# Reading a nanobody interface through its side chains

The target is a cyclic nucleotide-binding domain-containing protein from Actinomadura: MAEPHRAALAATADAVAAPAGHRFFEEGDPAQRFWLLRSGKVALDLQVPGRGAVVVETLPASSMLGWSWLFPPHRWRFGAVAAAPVTAFRFDGRRVRELCAADLRLGYDLLLRFGAVMLDRLMATRVRMLDLYAHPEELR

Our starting nanobody, numbered sequentially along its chain, is: EVQLVESGGGLVQAGGSLRLSCVASGIIVSKRILAWYRQPPGNERDWVATIIKNAGYYADSVKGRFTVSRDNAKNTLYLQMNSLEPEDTATYYCIDNKSDIWGQGTLVTVSS

Computed backbone of the complex, before any changes:
């Protein structure tokens, strides 16, 4: 990423910390922020009627938390909660979208980076699904 | 009205095992995100483990040795501690993050 683009993104960010158990967002909430995890772990969850939150994925340090802020309807598709104490950079997604609209080269580069993240997560989900089908007794 | 009461601490020799309990009232443990922290003598509190619904999470220093679990019928959170080391000596606390309520703690001393 070009140096002017990194500087513009950094201007939209704050350093934040959260204790274990902190809820970053709920599924369906307006997606107005995203985070770059520096330390800790974040569990992604889905609400299952009658069962509460079920963890579907855990994000380690260096992961990007949140991609739904970039795409309409800008609502979170999963909830997110700190599974360990977390430090992160928190970005103002509205300002980042405005930057992308004003500078299409920045927008393109950012979409490529988020696209790679989404592809990696998609591939991980497919592997987990194939493993579950291969070992049905582990579904219990 | 939330209360968390830890128990099960004591003196144990290195390599030994203990199970800590945290009995909750005023909350339903299956519906909360609960965590274990510990405070070594003269030091700050360290995160140990978190339980989120179907998953347990652990600090690197205890991973593979400690297991967090719960018994929903007894409304109780557990920390099973195996292969204890002198560095595990601390007062152990359970916490309900939503209410920011801590228990009184239970002391674990691991002798060499």

Every structure and outcome here comes from computational prediction, not from measurement.

## The CDR loops

We begin with N54L, in the binder's CDR2: predicted binding is flat against the starting design. Neither asparagine nor leucine makes a lasting contact with the target, so the extra hydrophobic surface seems to go unused. The starting design remains the parent, meaning the best design so far, on which we make the next swap.

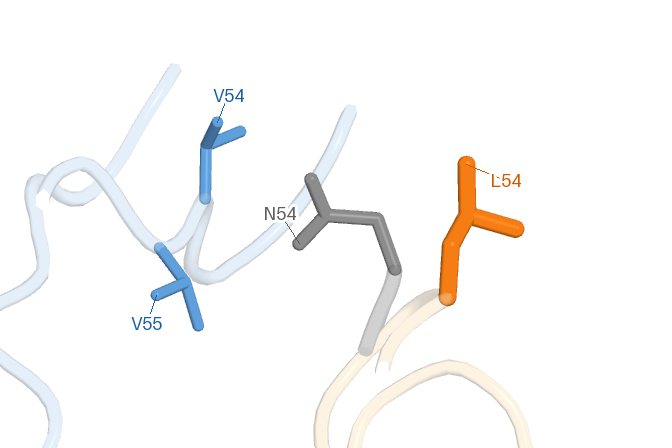
N54L near target Val54 and Val55, with the old side chain gray, the new one orange and target residues blue. Dashes in these pictures mark polar contacts in a single prediction; only those that persist from model to model count as bonds in the text.

In the N97A variant, a CDR3 swap, the binder's modelled hold is stronger. Asn97 lies against target Gly21 and hydrogen-bonds to its backbone; alanine gives up the bond but keeps the contact. Glycine allows a close approach, which may suit a small side chain better than an amide that must shed water. We carry N97A forward.

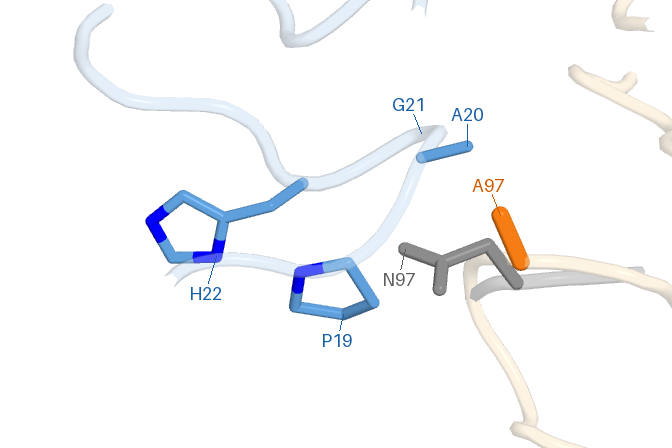
N97A beside target Ala20, Gly21 and His22.

I'd call I33V, in CDR1, neutral for predicted binding. Ile33 touches target Gly21 and Val81, while the shorter valine reaches only Gly21. The Val81 contact looks dispensable, and the parent keeps isoleucine.

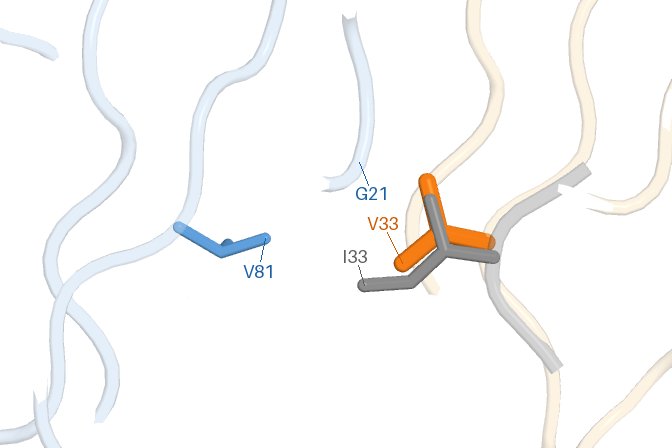
I33V with target Gly21 and Val81.

Back in CDR3, A97Q: computed binding is down against the parent. Glutamine retains alanine's contact with target Gly21 and extends to Ala20. So it touches more and fares worse, perhaps because a long polar side chain fits poorly so close to this loop.

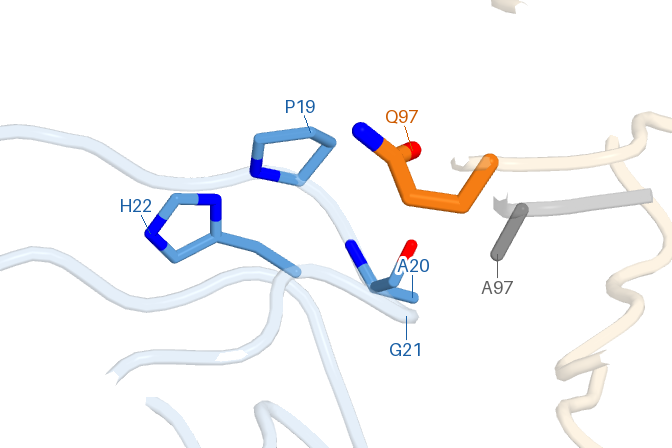
A97Q along the target loop from Pro19 to His22.

## CDR2 and the target's strands

In the T50Y variant, the predicted hold is far weaker. The binder's Thr50 rests on target Ala83 and hydrogen-bonds to its backbone. With tyrosine, the binder has no reliable placement, so we cannot read new contacts. My inference is that the ring overfills a space that threonine fits.

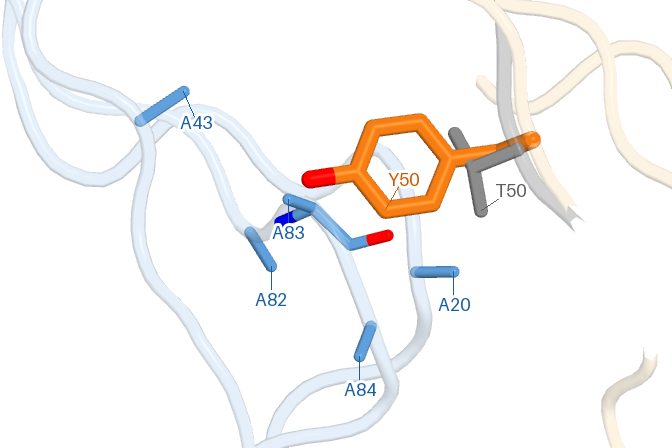
T50Y laid onto the earlier design's pose, near target Ala82, Ala83 and Ala84.

I'd call I52K a heavy loser for predicted binding. The binder's Ile52 sits against target Val55 and Ala83, both nonpolar, and with lysine the binding arrangement becomes uncertain. Burying a charge against those side chains would probably be costly.

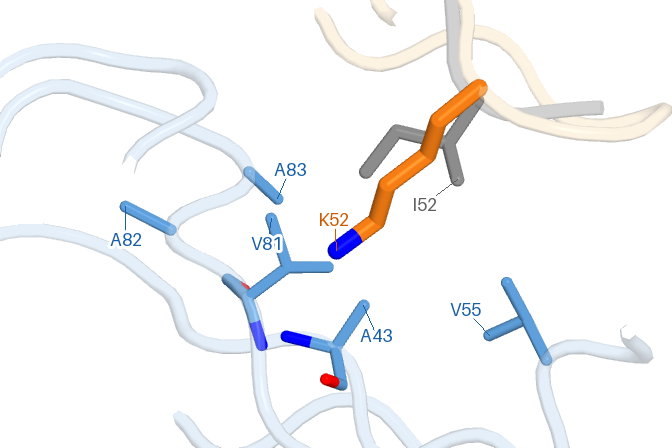
I52K superimposed on the earlier pose, with target Val55, Val81 and Ala83.

Next, Y57S on the binder: modelled binding is sharply down. Tyr57 covers target Thr58 and Ala83 and hydrogen-bonds to Thr58. The serine variant finds no convincing position. Serine still has a hydroxyl, but presumably lacks the reach and packing surface of the ring.

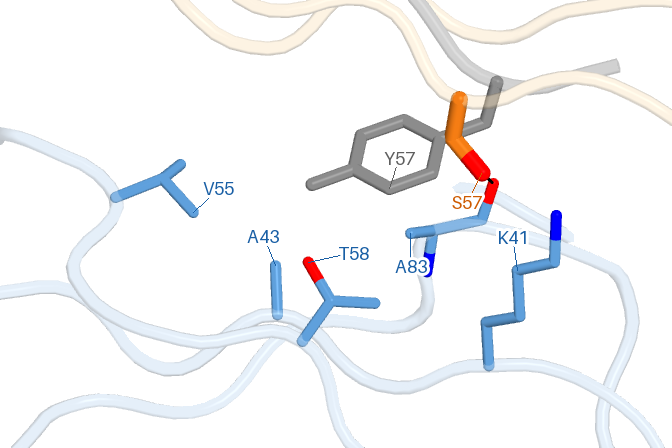
Y57S facing target Thr58 and Ala83.

In the K53V variant, the binder's expected hold is stronger. Lys53 only grazes target Arg51, Gly52 and Ala53, whereas valine settles against target Ala53 and Val55. A compact hydrophobic group plausibly suits that strand, and removing a positive charge near Arg51 may also help. K53V joins N97A in the parent.

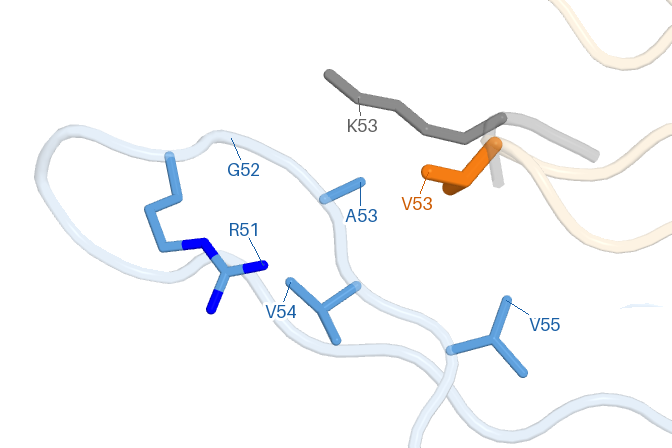
K53V alongside target residues Arg51 through Val55.

## Around target Gly21 and Ala83

I'd call I33T neutral for computed binding. Isoleucine's contacts with target Gly21 and Val81 fade to a light brush with threonine. As with valine, this suggests that the interface depends little on packing at this CDR1 position. The parent stays as it is.

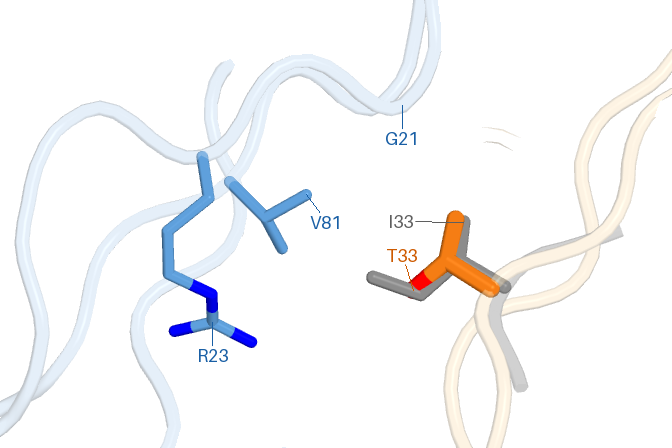
I33T near target Gly21, Arg23 and Val81.

Y57E on the binder: predicted binding is far below the parent's. We remove the ring that lies over target Thr58 and Ala83, and no dependable complex emerges. Target Lys41 is nearby, but any attraction to glutamate apparently cannot make up for the tyrosine.

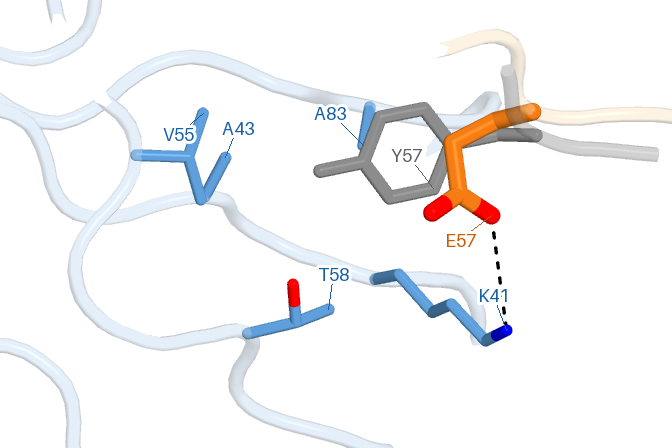
Y57E with target Lys41, Thr58 and Ala83.

In the T50F+V53D variant, the modelled hold is much weaker. In the parent, Thr50 bonds to the backbone of target Ala83, and Val53 meets target Ala53 and Val55. The variant's placement is too uncertain to show what replaces those contacts. Crowding by phenylalanine would echo T50Y, but aspartate also brings charge to a nonpolar patch, and we cannot separate the two.

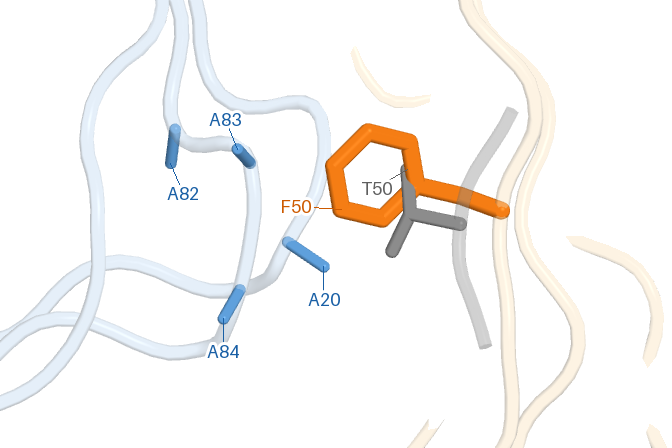
T50F near target Ala20, Ala82, Ala83 and Ala84.

I'd call A97T neutral for predicted binding. Threonine lies against target Gly21 just as alanine does. This CDR3 site seems to accept compact side chains, even a polar one, more readily than the longer amides. We stay with Ala97.

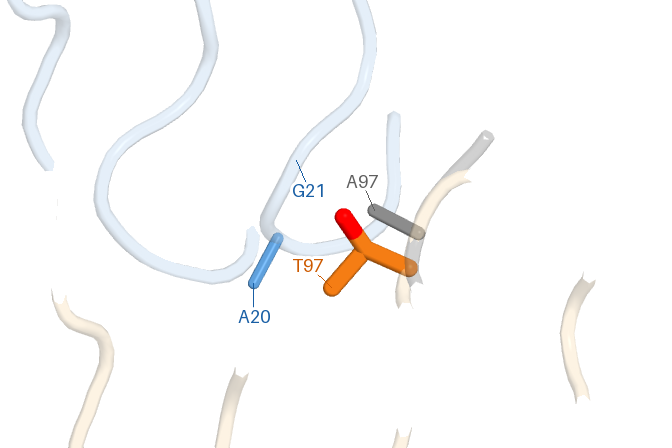
A97T beside target Ala20 and Gly21.

## The surface around target Val55 and Thr58

A55V+Y57F, both in CDR2: computed binding is flat. The binder's new Val55 rests against target Val55, which alanine only skims. Phe57 loses the hydrogen bond to target Thr58, but still covers Thr58 and Ala83 and also touches Lys41. Meanwhile, the binder's Thr50 stops packing against Ala83. I suspect the ring at 57 matters more than its hydroxyl, although the valine could be masking a loss. Neither swap is kept.

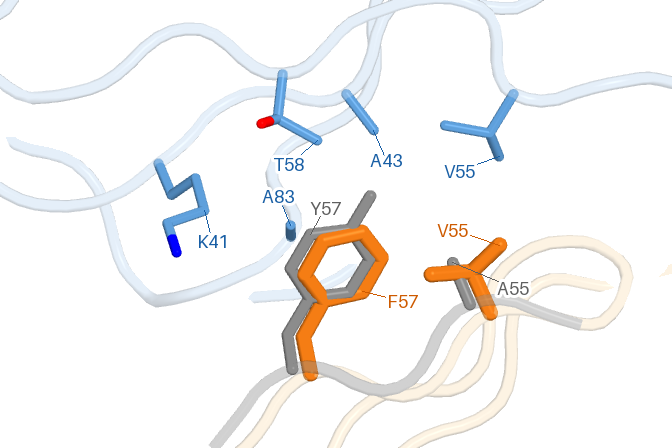
A55V+Y57F with target Lys41, Val55, Thr58 and Ala83.

In the I33W variant, the predicted hold is weaker. Where isoleucine touches target Gly21 and Val81, tryptophan leaves Gly21, spreads across Ala43, Val55, Val81 and Ala83, and hydrogen-bonds to Asp45. Those richer contacts do not explain the decline. Possibly the large ring intrudes on surface that the binder's Ile52 already uses.

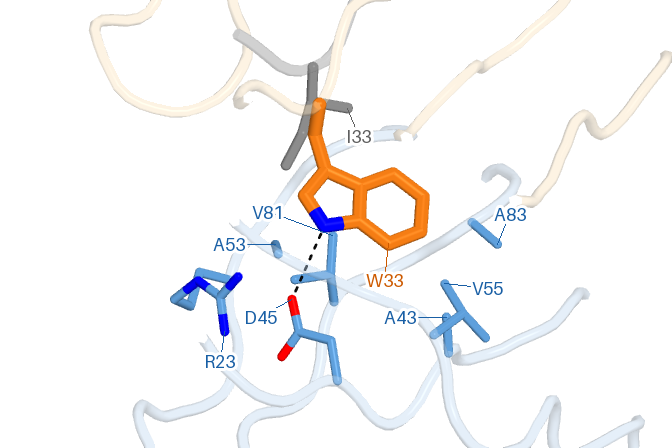
I33W among target Ala43, Asp45, Val55, Val81 and Ala83.

I'd call I52W+Y57M a big loser for modelled binding. The parent's Ile52 nestles among target Val55, Val81 and Ala83, while its Tyr57 bonds to target Thr58. The variant cannot be placed with confidence. Added bulk at 52, the missing ring at 57, or both could be responsible.

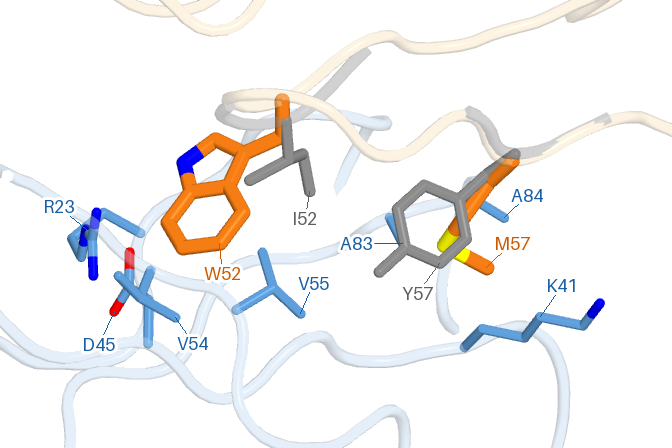
I52W+Y57M laid onto the earlier pose, near target Lys41, Val55 and Ala83.

T50A+I52P on the binder: expected binding falls steeply, and the bound arrangement is unresolved. Alanine lacks threonine's hydroxyl for bonding to the backbone of target Ala83. Proline replaces the isoleucine that covers target Val55, Val81 and Ala83, and it may distort CDR2. Either swap could account for the result.

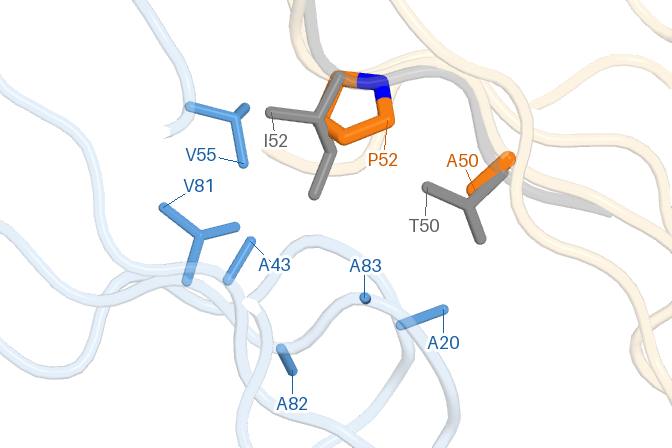
T50A+I52P overlaid on the earlier pose, with target Val55, Val81 and Ala83.

In the I33N+V53A variant, the binder's predicted hold is stronger. Asn33 keeps isoleucine's contacts with target Gly21 and Val81. The binder's Ala53 still touches target Ala53 but lets go of Val55, and its Ile52 now also reaches target Ala43. Perhaps CDR2 seats more comfortably, though neither swap can take the credit alone. Both enter the parent.

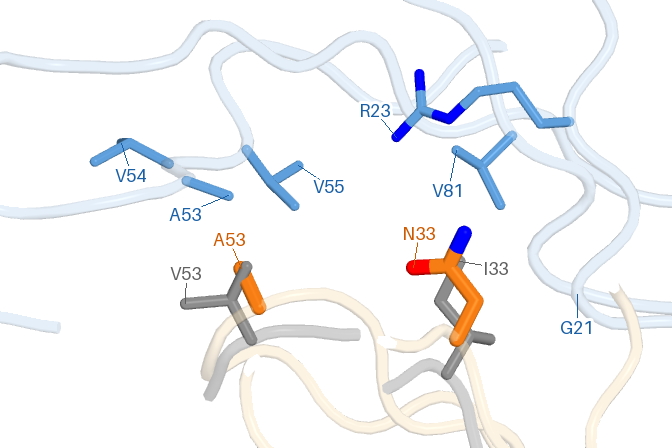
I33N+V53A with target Gly21, Ala53, Val55 and Val81.

I'd call Y57R a loser for computed binding. Arginine keeps a hydrogen bond to target Thr58 but loses tyrosine's packing against Ala43, Thr58 and Ala83. The binder's Thr50 and Ile52 also stop packing against target Ala83 and Val55, respectively. In exchange, binder Ala35 meets target Ala20, binder Ala97 meets target His22, and binder Lys63 is no longer close to the like-charged target Lys41. Those gains apparently cannot replace a ring lying on this surface, and Tyr57 stays.

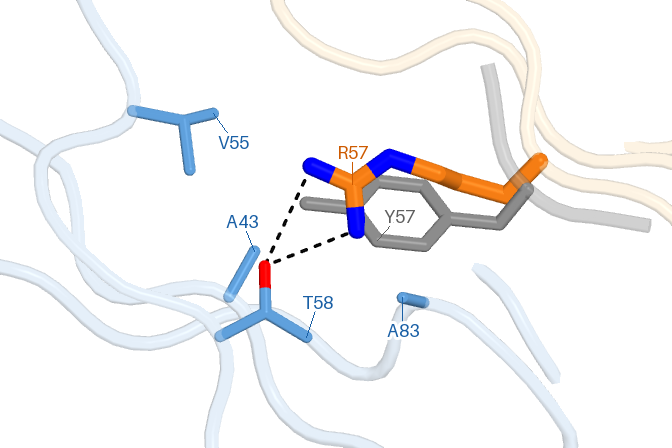
Y57R facing target Ala43, Val55, Thr58 and Ala83.

## The whole interface

The best design in the series carries I33N+K53A+N97A. Its predicted binding is far better than the starting design's, with moderate confidence in the modelled interface.

Its sequence is: EVQLVESGGGLVQAGGSLRLSCVASGIIVSKRNLAWYRQPPGNERDWVATIIANAGYYADSVKGRFTVSRDNAKNTLYLQMNSLEPEDTATYYCIDAKSDIWGQGTLVTVSS

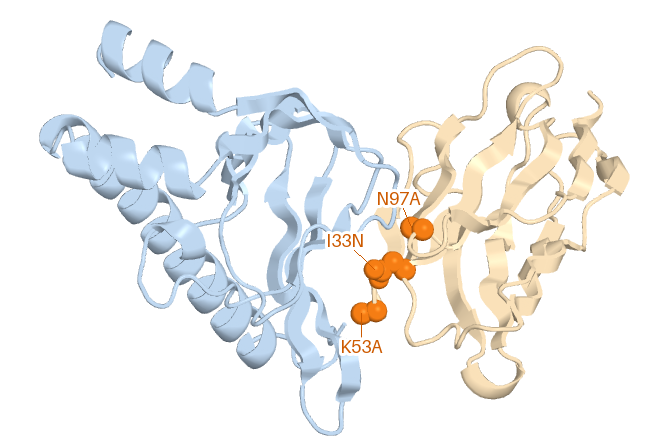
The whole final complex, with the target pale blue, the binder pale orange and the side chains changed by I33N+K53A+N97A as orange spheres.

So what does this target want? The predictions favor a CDR2 fitted closely to the largely nonpolar surface around target Ala43, Val55, Val81 and Ala83. On the binder, that means a small hydrogen-bonding threonine at 50, a branched hydrophobic isoleucine at 52, and an aromatic ring at 57. Tyrosine serves there, and phenylalanine is tolerated alongside A55V. In the binder's framework, Tyr37 bonds to the backbone of target Ala20, and Trp47 covers target Ala20, Ala84 and Pro85, though no trial tests either.

Around that core, the predictions favor modest side chains: alanine or threonine at binder position 97, and valine at 53, or alanine when paired with Asn33. Position 33 accepts several small or medium residues, polar or not. They argue against large rings at 33 or 50, lysine at 52 or 53, amides at 97, and giving up the ring at 57. Above all, they favor preserving the fit of CDR2 over adding contacts with bigger side chains.